Q: What surface of the target, a cytochrome c from Alphaproteobacteria, does the binder cover?

A: A patch of helices and loops, rich in aromatic and aliphatic side chains, with some charged ones among them.

Q: The target sequence is: MLAVQRGETIVQTYCSQCHAVGKTGSSPLSAAPPLRDLHKRYPVEHLEEAFAEGIYTGHPEMPRFEFEPDQIDDLIAYLKSLE

The starting binder, a helical minibinder of 94 residues, is: PETLREFLELFRRARTPEEFLEVRLRLYEDGAEDPDEAFADEGVEDPEERREALKEFLREAIRIFEEKFPGDEEMGKTVRLSFILFYEYYGPPQ

How do they meet, and how are changes judged?

A: The binder's fifth helix lies across the target's Tyr14, Phe51, Phe67 and Pro33, flanked by its second and fourth helices. Every structure and outcome here comes from computation, with no experiment behind it. Each round changes the reference, the best binder so far.

Q: What happens with glutamate in place of Lys77 and methionine in place of Glu88?

A: Predicted affinity falls. Lys77 rests against the target's Tyr14, Phe65 and Phe67; glutamate keeps only Tyr14 and sits near the target's Glu66, which may repel it. Met88 reaches the target's Leu38 and Leu47, but its separate effect is unknown.

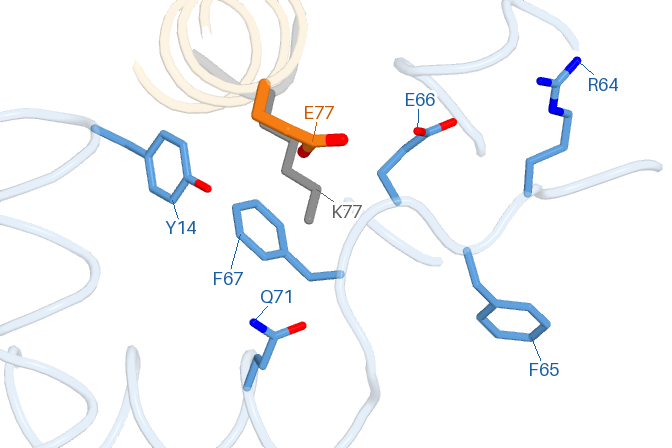
Glutamate (orange, new) in place of Lys77 (gray, old), with target residues including Tyr14, Glu66 and Phe67 in blue. The close-ups each come from a single predicted structure, whose polar contacts are dashed; the text counts only contacts that most of the models share.

Q: And methionine in place of Leu21, arginine in place of Glu73 and lysine in place of Glu88?

A: The calculation strongly disfavors them, finding no reliable binding arrangement. Two charges reverse where the binder meets the target's Phe65 and Tyr42, but neither can be singled out.

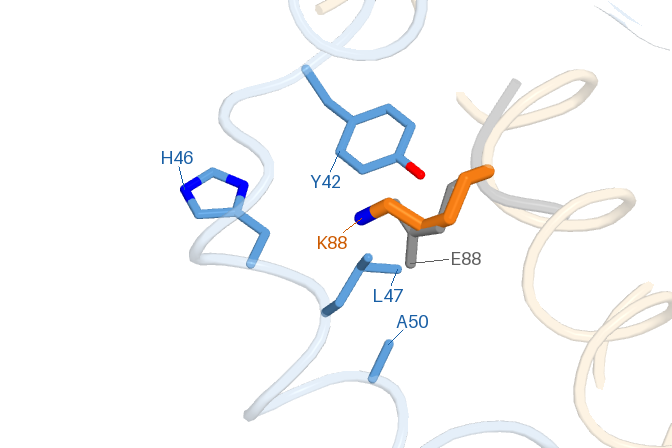
Lysine in place of Glu88, overlaid on the reference pose, near target Tyr42 and Ala50.

Q: What about tyrosine in place of Phe69 and leucine in place of Glu88?

A: Predicted affinity holds level, so the reference stays. Loop position 69 only grazes the target's Phe65 either way. Leu88 adds contact with the target's Leu38 and Leu47, but the binder's Leu85 loses Leu47, perhaps offsetting the gain.

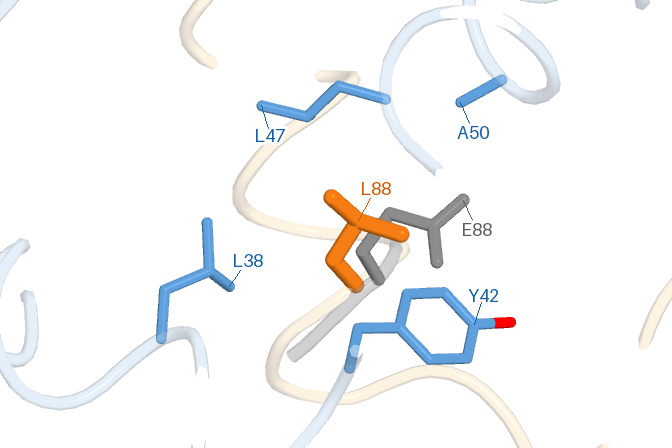
Leucine in place of Glu88, near target Leu38, Tyr42 and Leu47.

Q: Glutamine in place of Lys77, with methionine in place of Phe83?

A: This is predicted to impair binding severely, leaving no dependable complex. Glutamine removes the charge beside the target's aromatic rings. Phe83 only brushes the target's Ile55, though it could matter to the binder's fold.

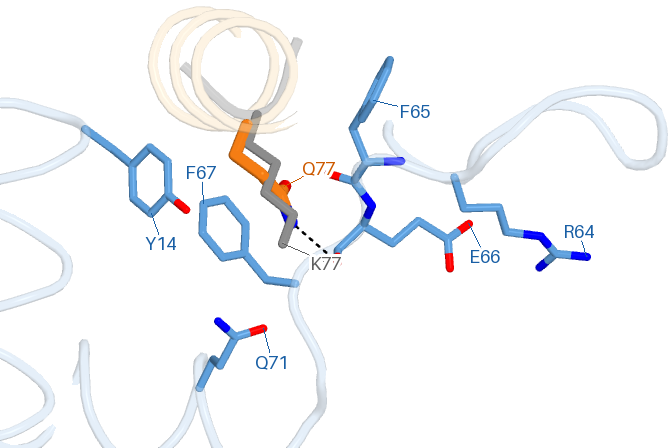
Glutamine in place of Lys77, near target Tyr14, Phe65 and Phe67.

Q: How about leucine in place of Ala32, methionine in place of Lys55 and isoleucine in place of Glu74?

A: The modelled interface deteriorates sharply, and the binder's placement becomes uncertain. The original residues meet the target at Ala31, Gly54 and Ile55, and Tyr14, respectively. These contacts do not reveal which change is costly.

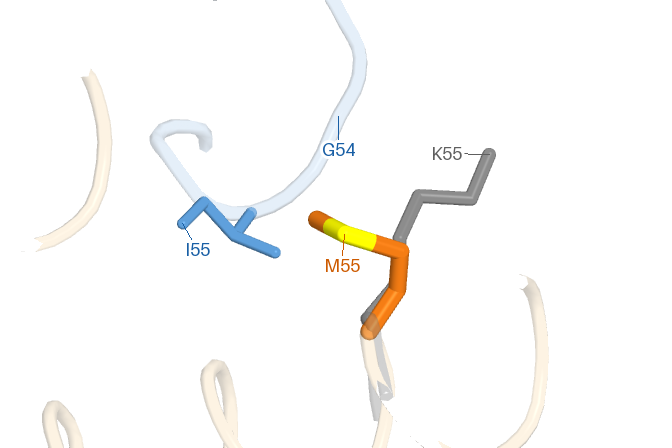
Methionine in place of Lys55, overlaid on the reference pose, near target Gly54 and Ile55.

Q: Arginine in place of Glu66 and proline in place of Lys77?

A: They are expected to hurt badly, and no convincing pose emerges. Both original residues touch the target's Phe65. Proline lacks a backbone amide hydrogen and plausibly distorts the fifth helix, though the charge reversal may contribute.

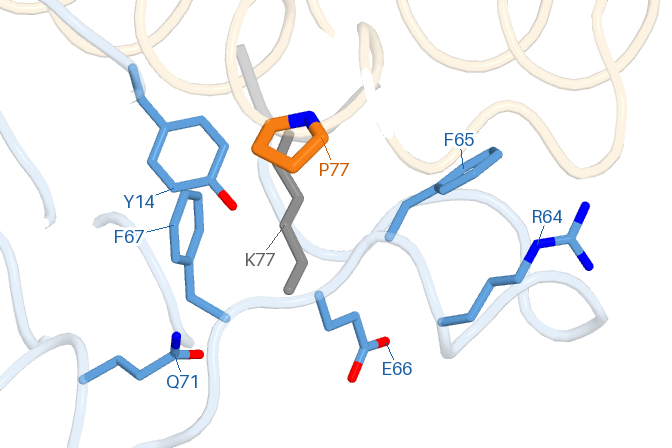
Proline in place of Lys77, overlaid on the reference pose, near target Phe65 and Phe67.

Q: What comes of arginine in place of Leu21 and alanine in place of Glu88?

A: The pair is predicted to improve binding and becomes the reference. Arg21 stays peripheral, skimming the target's Gln17 and Cys18. Ala88 keeps contact with the target's Tyr42, which the binder's Tyr87 now joins, while Leu85 shifts to the target's Leu35. A small, uncharged residue may let this helix settle better.

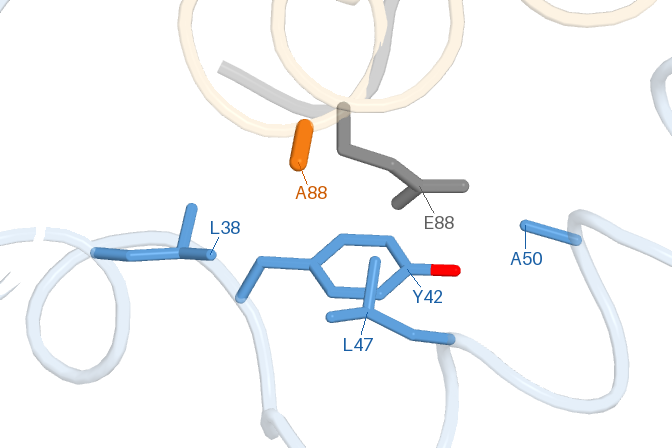
Alanine in place of Glu88, near target Tyr42 and Ala50.

Q: Threonine in place of Ile62 and glutamine in place of Glu66?

A: The calculation shows no real preference, and neither is kept. Position 62 trades a faint contact with the target's Ile55 for one with Tyr56. Gln66 still lies against the target's Phe65, suggesting this contact needs no charge.

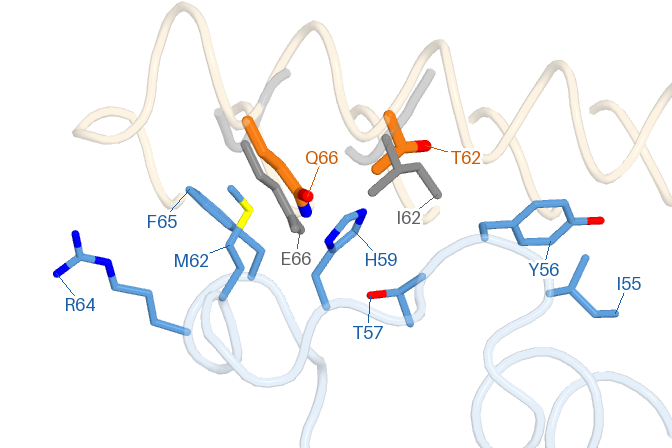
Threonine in place of Ile62 and glutamine in place of Glu66, near target Ile55, Tyr56 and Phe65.

Q: And tyrosine in place of Leu25, glycine in place of Ala32 and aspartate in place of Glu73?

A: The modelled interface is about as good as before, so the reference stands. Tyr25 fits more closely against the target's Cys18 and Leu29, but the shorter residues at 32 and 73 withdraw from its Ala31 and Phe65. These effects may cancel.

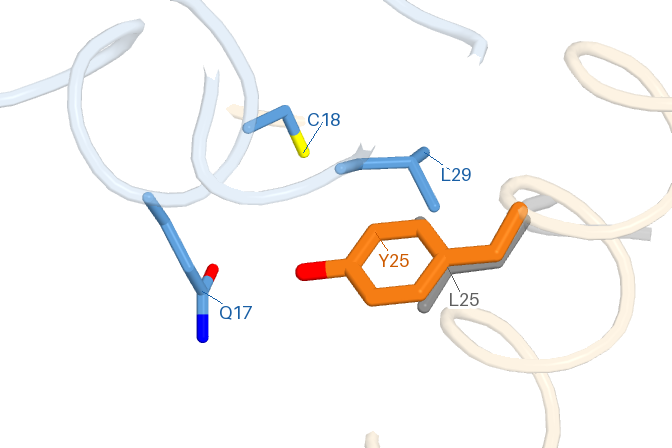
Tyrosine in place of Leu25, near target Cys18 and Leu29.

Q: Valine in place of Ala32, with leucine in place of Ile62?

A: Predicted affinity is essentially unchanged, and both are set aside. Val32 meets the target's Ala31 just as alanine does, and Leu62 settles against its Tyr56 without evident benefit.

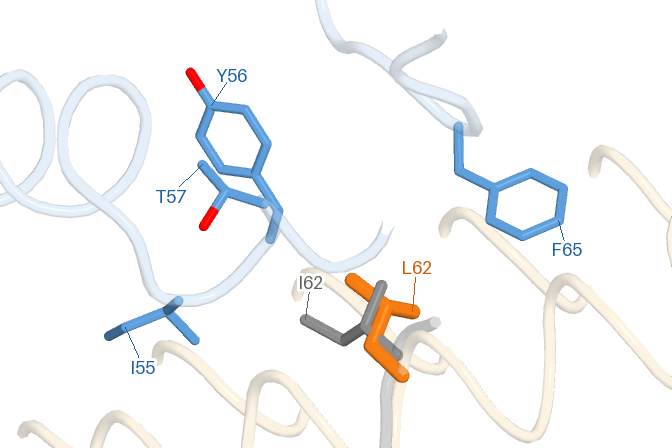
Leucine in place of Ile62, near target Ile55 and Tyr56.

Q: What about leucine in place of Arg80 and phenylalanine in place of Tyr90?

A: The modelled interface improves, and both carry forward. Arg80 donates a hydrogen bond to the backbone of the target's Phe65; leucine instead nestles against its Phe51 and Phe67, rings that probably suit a nonpolar partner. Phe90 gives up a hydrogen bond to the target's Ala31 backbone but stays on Pro33.

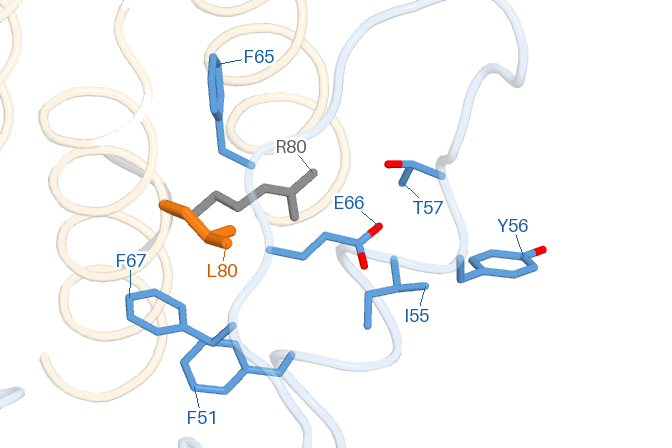
Leucine in place of Arg80, near target Phe51, Phe65 and Phe67.

Q: Alanine in place of Glu48, phenylalanine in place of Tyr89 and alanine in place of Gly91?

A: The calculation favors this set, making it the reference. Phe89 keeps tyrosine's contacts with the target's His19, Pro33, Leu35 and Leu38 without the hydrogen bonds, so the ring seems to be what counts. Position 91 loses its backbone bond to the target's Arg41, and 48 makes no lasting contact. The contacts leave the gain unexplained.

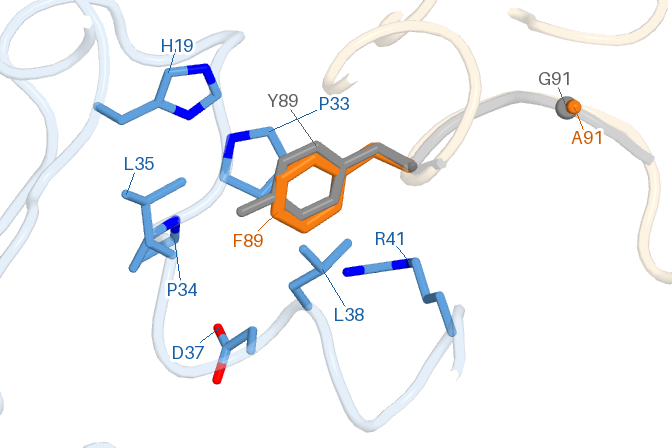
Phenylalanine in place of Tyr89 and alanine in place of Gly91, near target His19, Pro33, Leu38 and Arg41.

Q: Leucine in place of Glu2, asparagine in place of Ile62 and valine in place of Ile84?

A: Together they are expected to help, and all are kept. Val84, though smaller, retains the target's Phe51 and adds Ile55, possibly a snugger fit. Asn62 lets go of the target's Tyr56, and position 2 remains off the interface.

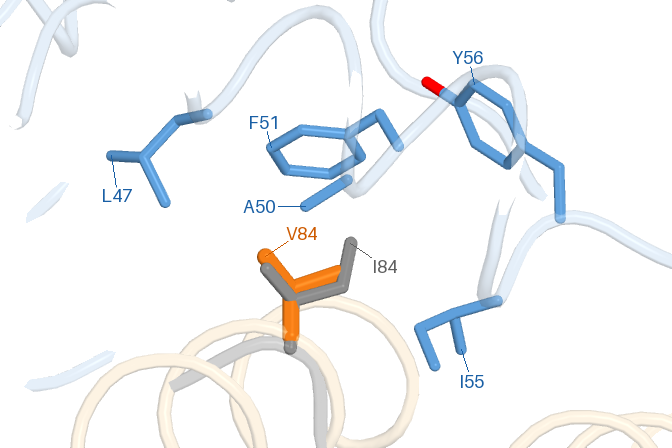
Valine in place of Ile84, near target Phe51 and Ile55.

Q: Lysine in place of Leu25 and lysine in place of Thr78?

A: Predicted affinity falls steeply, with no trustworthy pose. The original residues lightly touch the target's Cys18 and Leu29, and its Tyr14, respectively. Long, charged side chains may be hard to accommodate there.

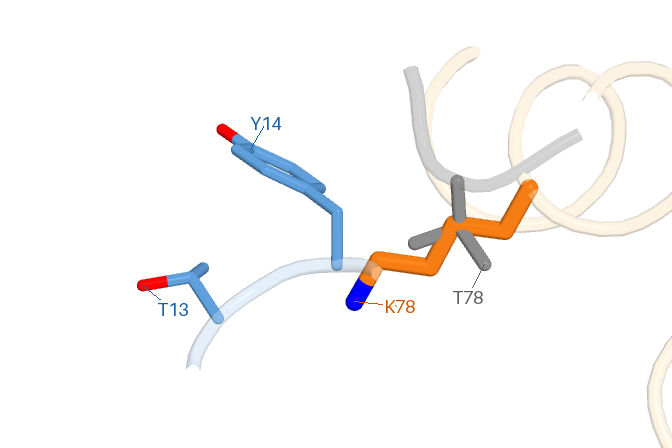
Lysine in place of Thr78, overlaid on the reference pose, near target Thr13 and Tyr14.

Q: How about methionine in place of Arg59 and aspartate in place of Phe69?

A: These are heavily disfavored by the calculation, which cannot place the binder with confidence. Arg59 hydrogen-bonds to the backbone of the target's Glu53 and Gly54, which methionine's side chain cannot do. Losing the ring at 69 might also unsettle the binder's loop.

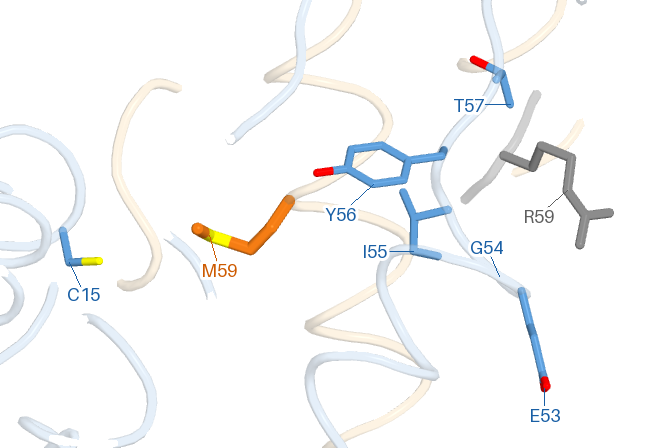
Methionine in place of Arg59, overlaid on the reference pose, near target Glu53, Gly54 and Thr57.

Q: Asparagine in place of Arg63 and asparagine in place of Ala88?

A: The modelled interface deteriorates, so both are dropped. Asn63 gains contact with the target's His59. Asn88 moves from the target's Tyr42 to Leu47, a poor match for a polar amide, and the binder's Tyr87 loses Tyr42 too.

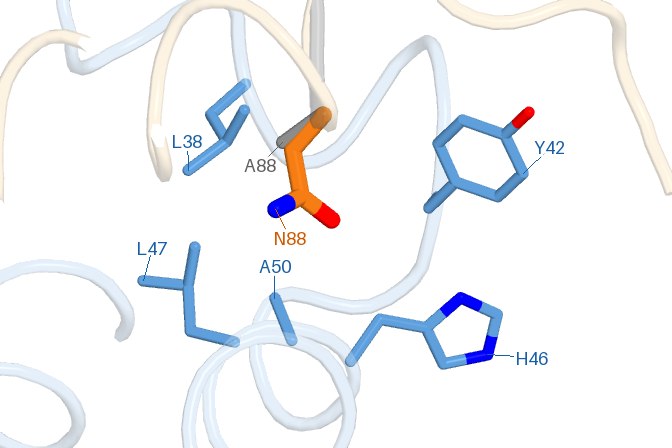
Asparagine in place of Ala88, near target Tyr42 and Leu47.

Q: Alanine in place of Glu37 and arginine in place of Lys55?

A: Predicted affinity rises, giving a new reference. Where lysine leans on the target's Gly54, Arg55 forms a salt bridge with its Glu53. That is the likelier cause, since position 37 makes no stable contact, although the two are not tested apart.

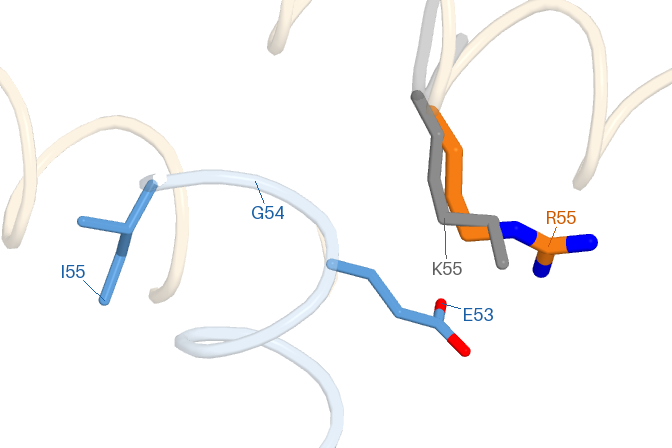
Arginine in place of Lys55, near target Glu53 and Gly54.

Q: Serine in place of Tyr28, threonine in place of Glu67 and methionine in place of Lys77?

A: The combination is predicted to impair binding. Serine forfeits the ring's packing against the target's His19, Ala31 and Ala32, and Thr67 loses the target's Met62. Met77 extends to the target's Phe65 and Glu66, but that does not rescue the set.

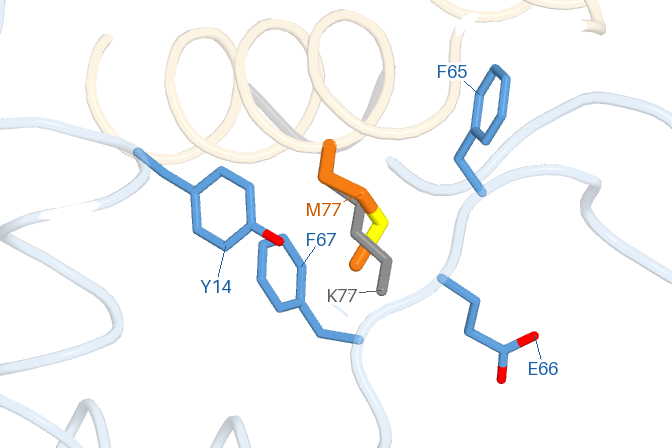
Methionine in place of Lys77, near target Tyr14, Phe65, Glu66 and Phe67.

Q: And glutamate in place of Lys77, with glycine in place of Ala91?

A: They are expected to hurt greatly. Glu77 hydrogen-bonds to the target's Tyr14, yet the binder's Glu66 and Glu73 lose their hold on the target's Phe65. Gly91 lacks the backbone bond to the target's Arg41 that Ala91 makes in the current reference. Earlier references tolerate Gly91, so suspicion falls mainly on the charge reversal.

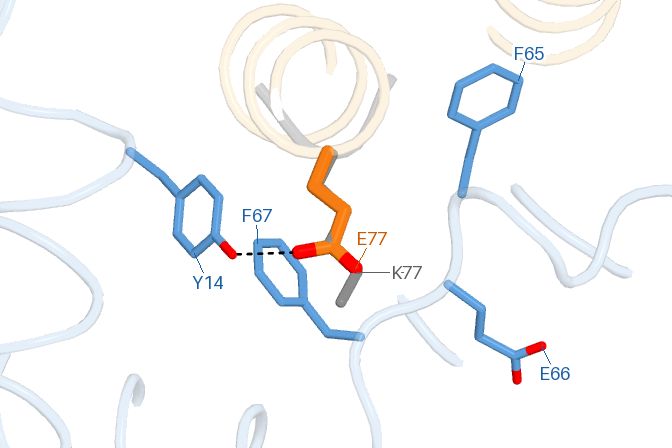
Glutamate in place of Lys77, near target Tyr14, Glu66 and Phe67.

Q: Which design comes out best?

A: The reference that gains Ala37 and Arg55, whose interface is confidently modelled and predicted to be far better than the starting one.

Its sequence is: PLTLREFLELFRRARTPEEFREVRLRLYEDGAEDPDAAFADEGVEDPAERREALREFLREANRIFEEKFPGDEEMGKTVLLSFVLFYAFFAPPQ

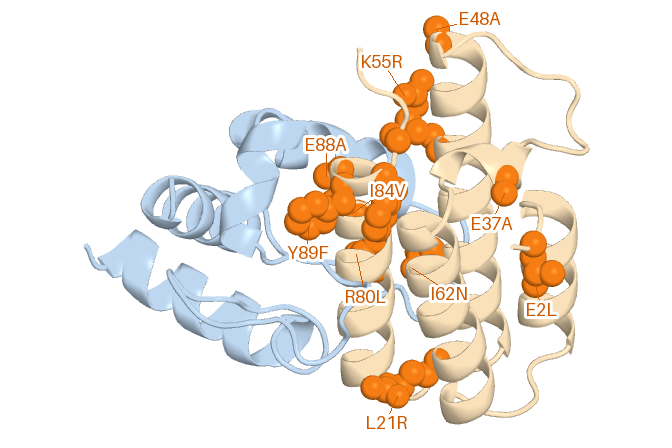
The final complex, with the target pale blue, the binder pale orange and side chains that differ from the start as orange spheres.

Q: What does this target want from a binder?

A: The predictions favor a nonpolar face on the fifth helix: Leu80, Leu81 and Val84 around the target's Phe51, Leu85 and Phe89 against its His19 and Leu35, Phe90 on its Pro33, and a small Ala88 beside its Tyr42.

Around that core, they favor Lys77 across the target's Tyr14 and Phe67, Glu74 hydrogen-bonded to that tyrosine, arginines at 55 and 59 facing the target's Glu53, and an aromatic ring at 28. Position 62 is comparatively tolerant.

They argue against replacing Lys77, since every variant that does so fares worse, and against lysine at 25, 78 or 88, asparagine at 88 and losing Arg59. Because changes always arrive in groups, each single-position preference remains an inference.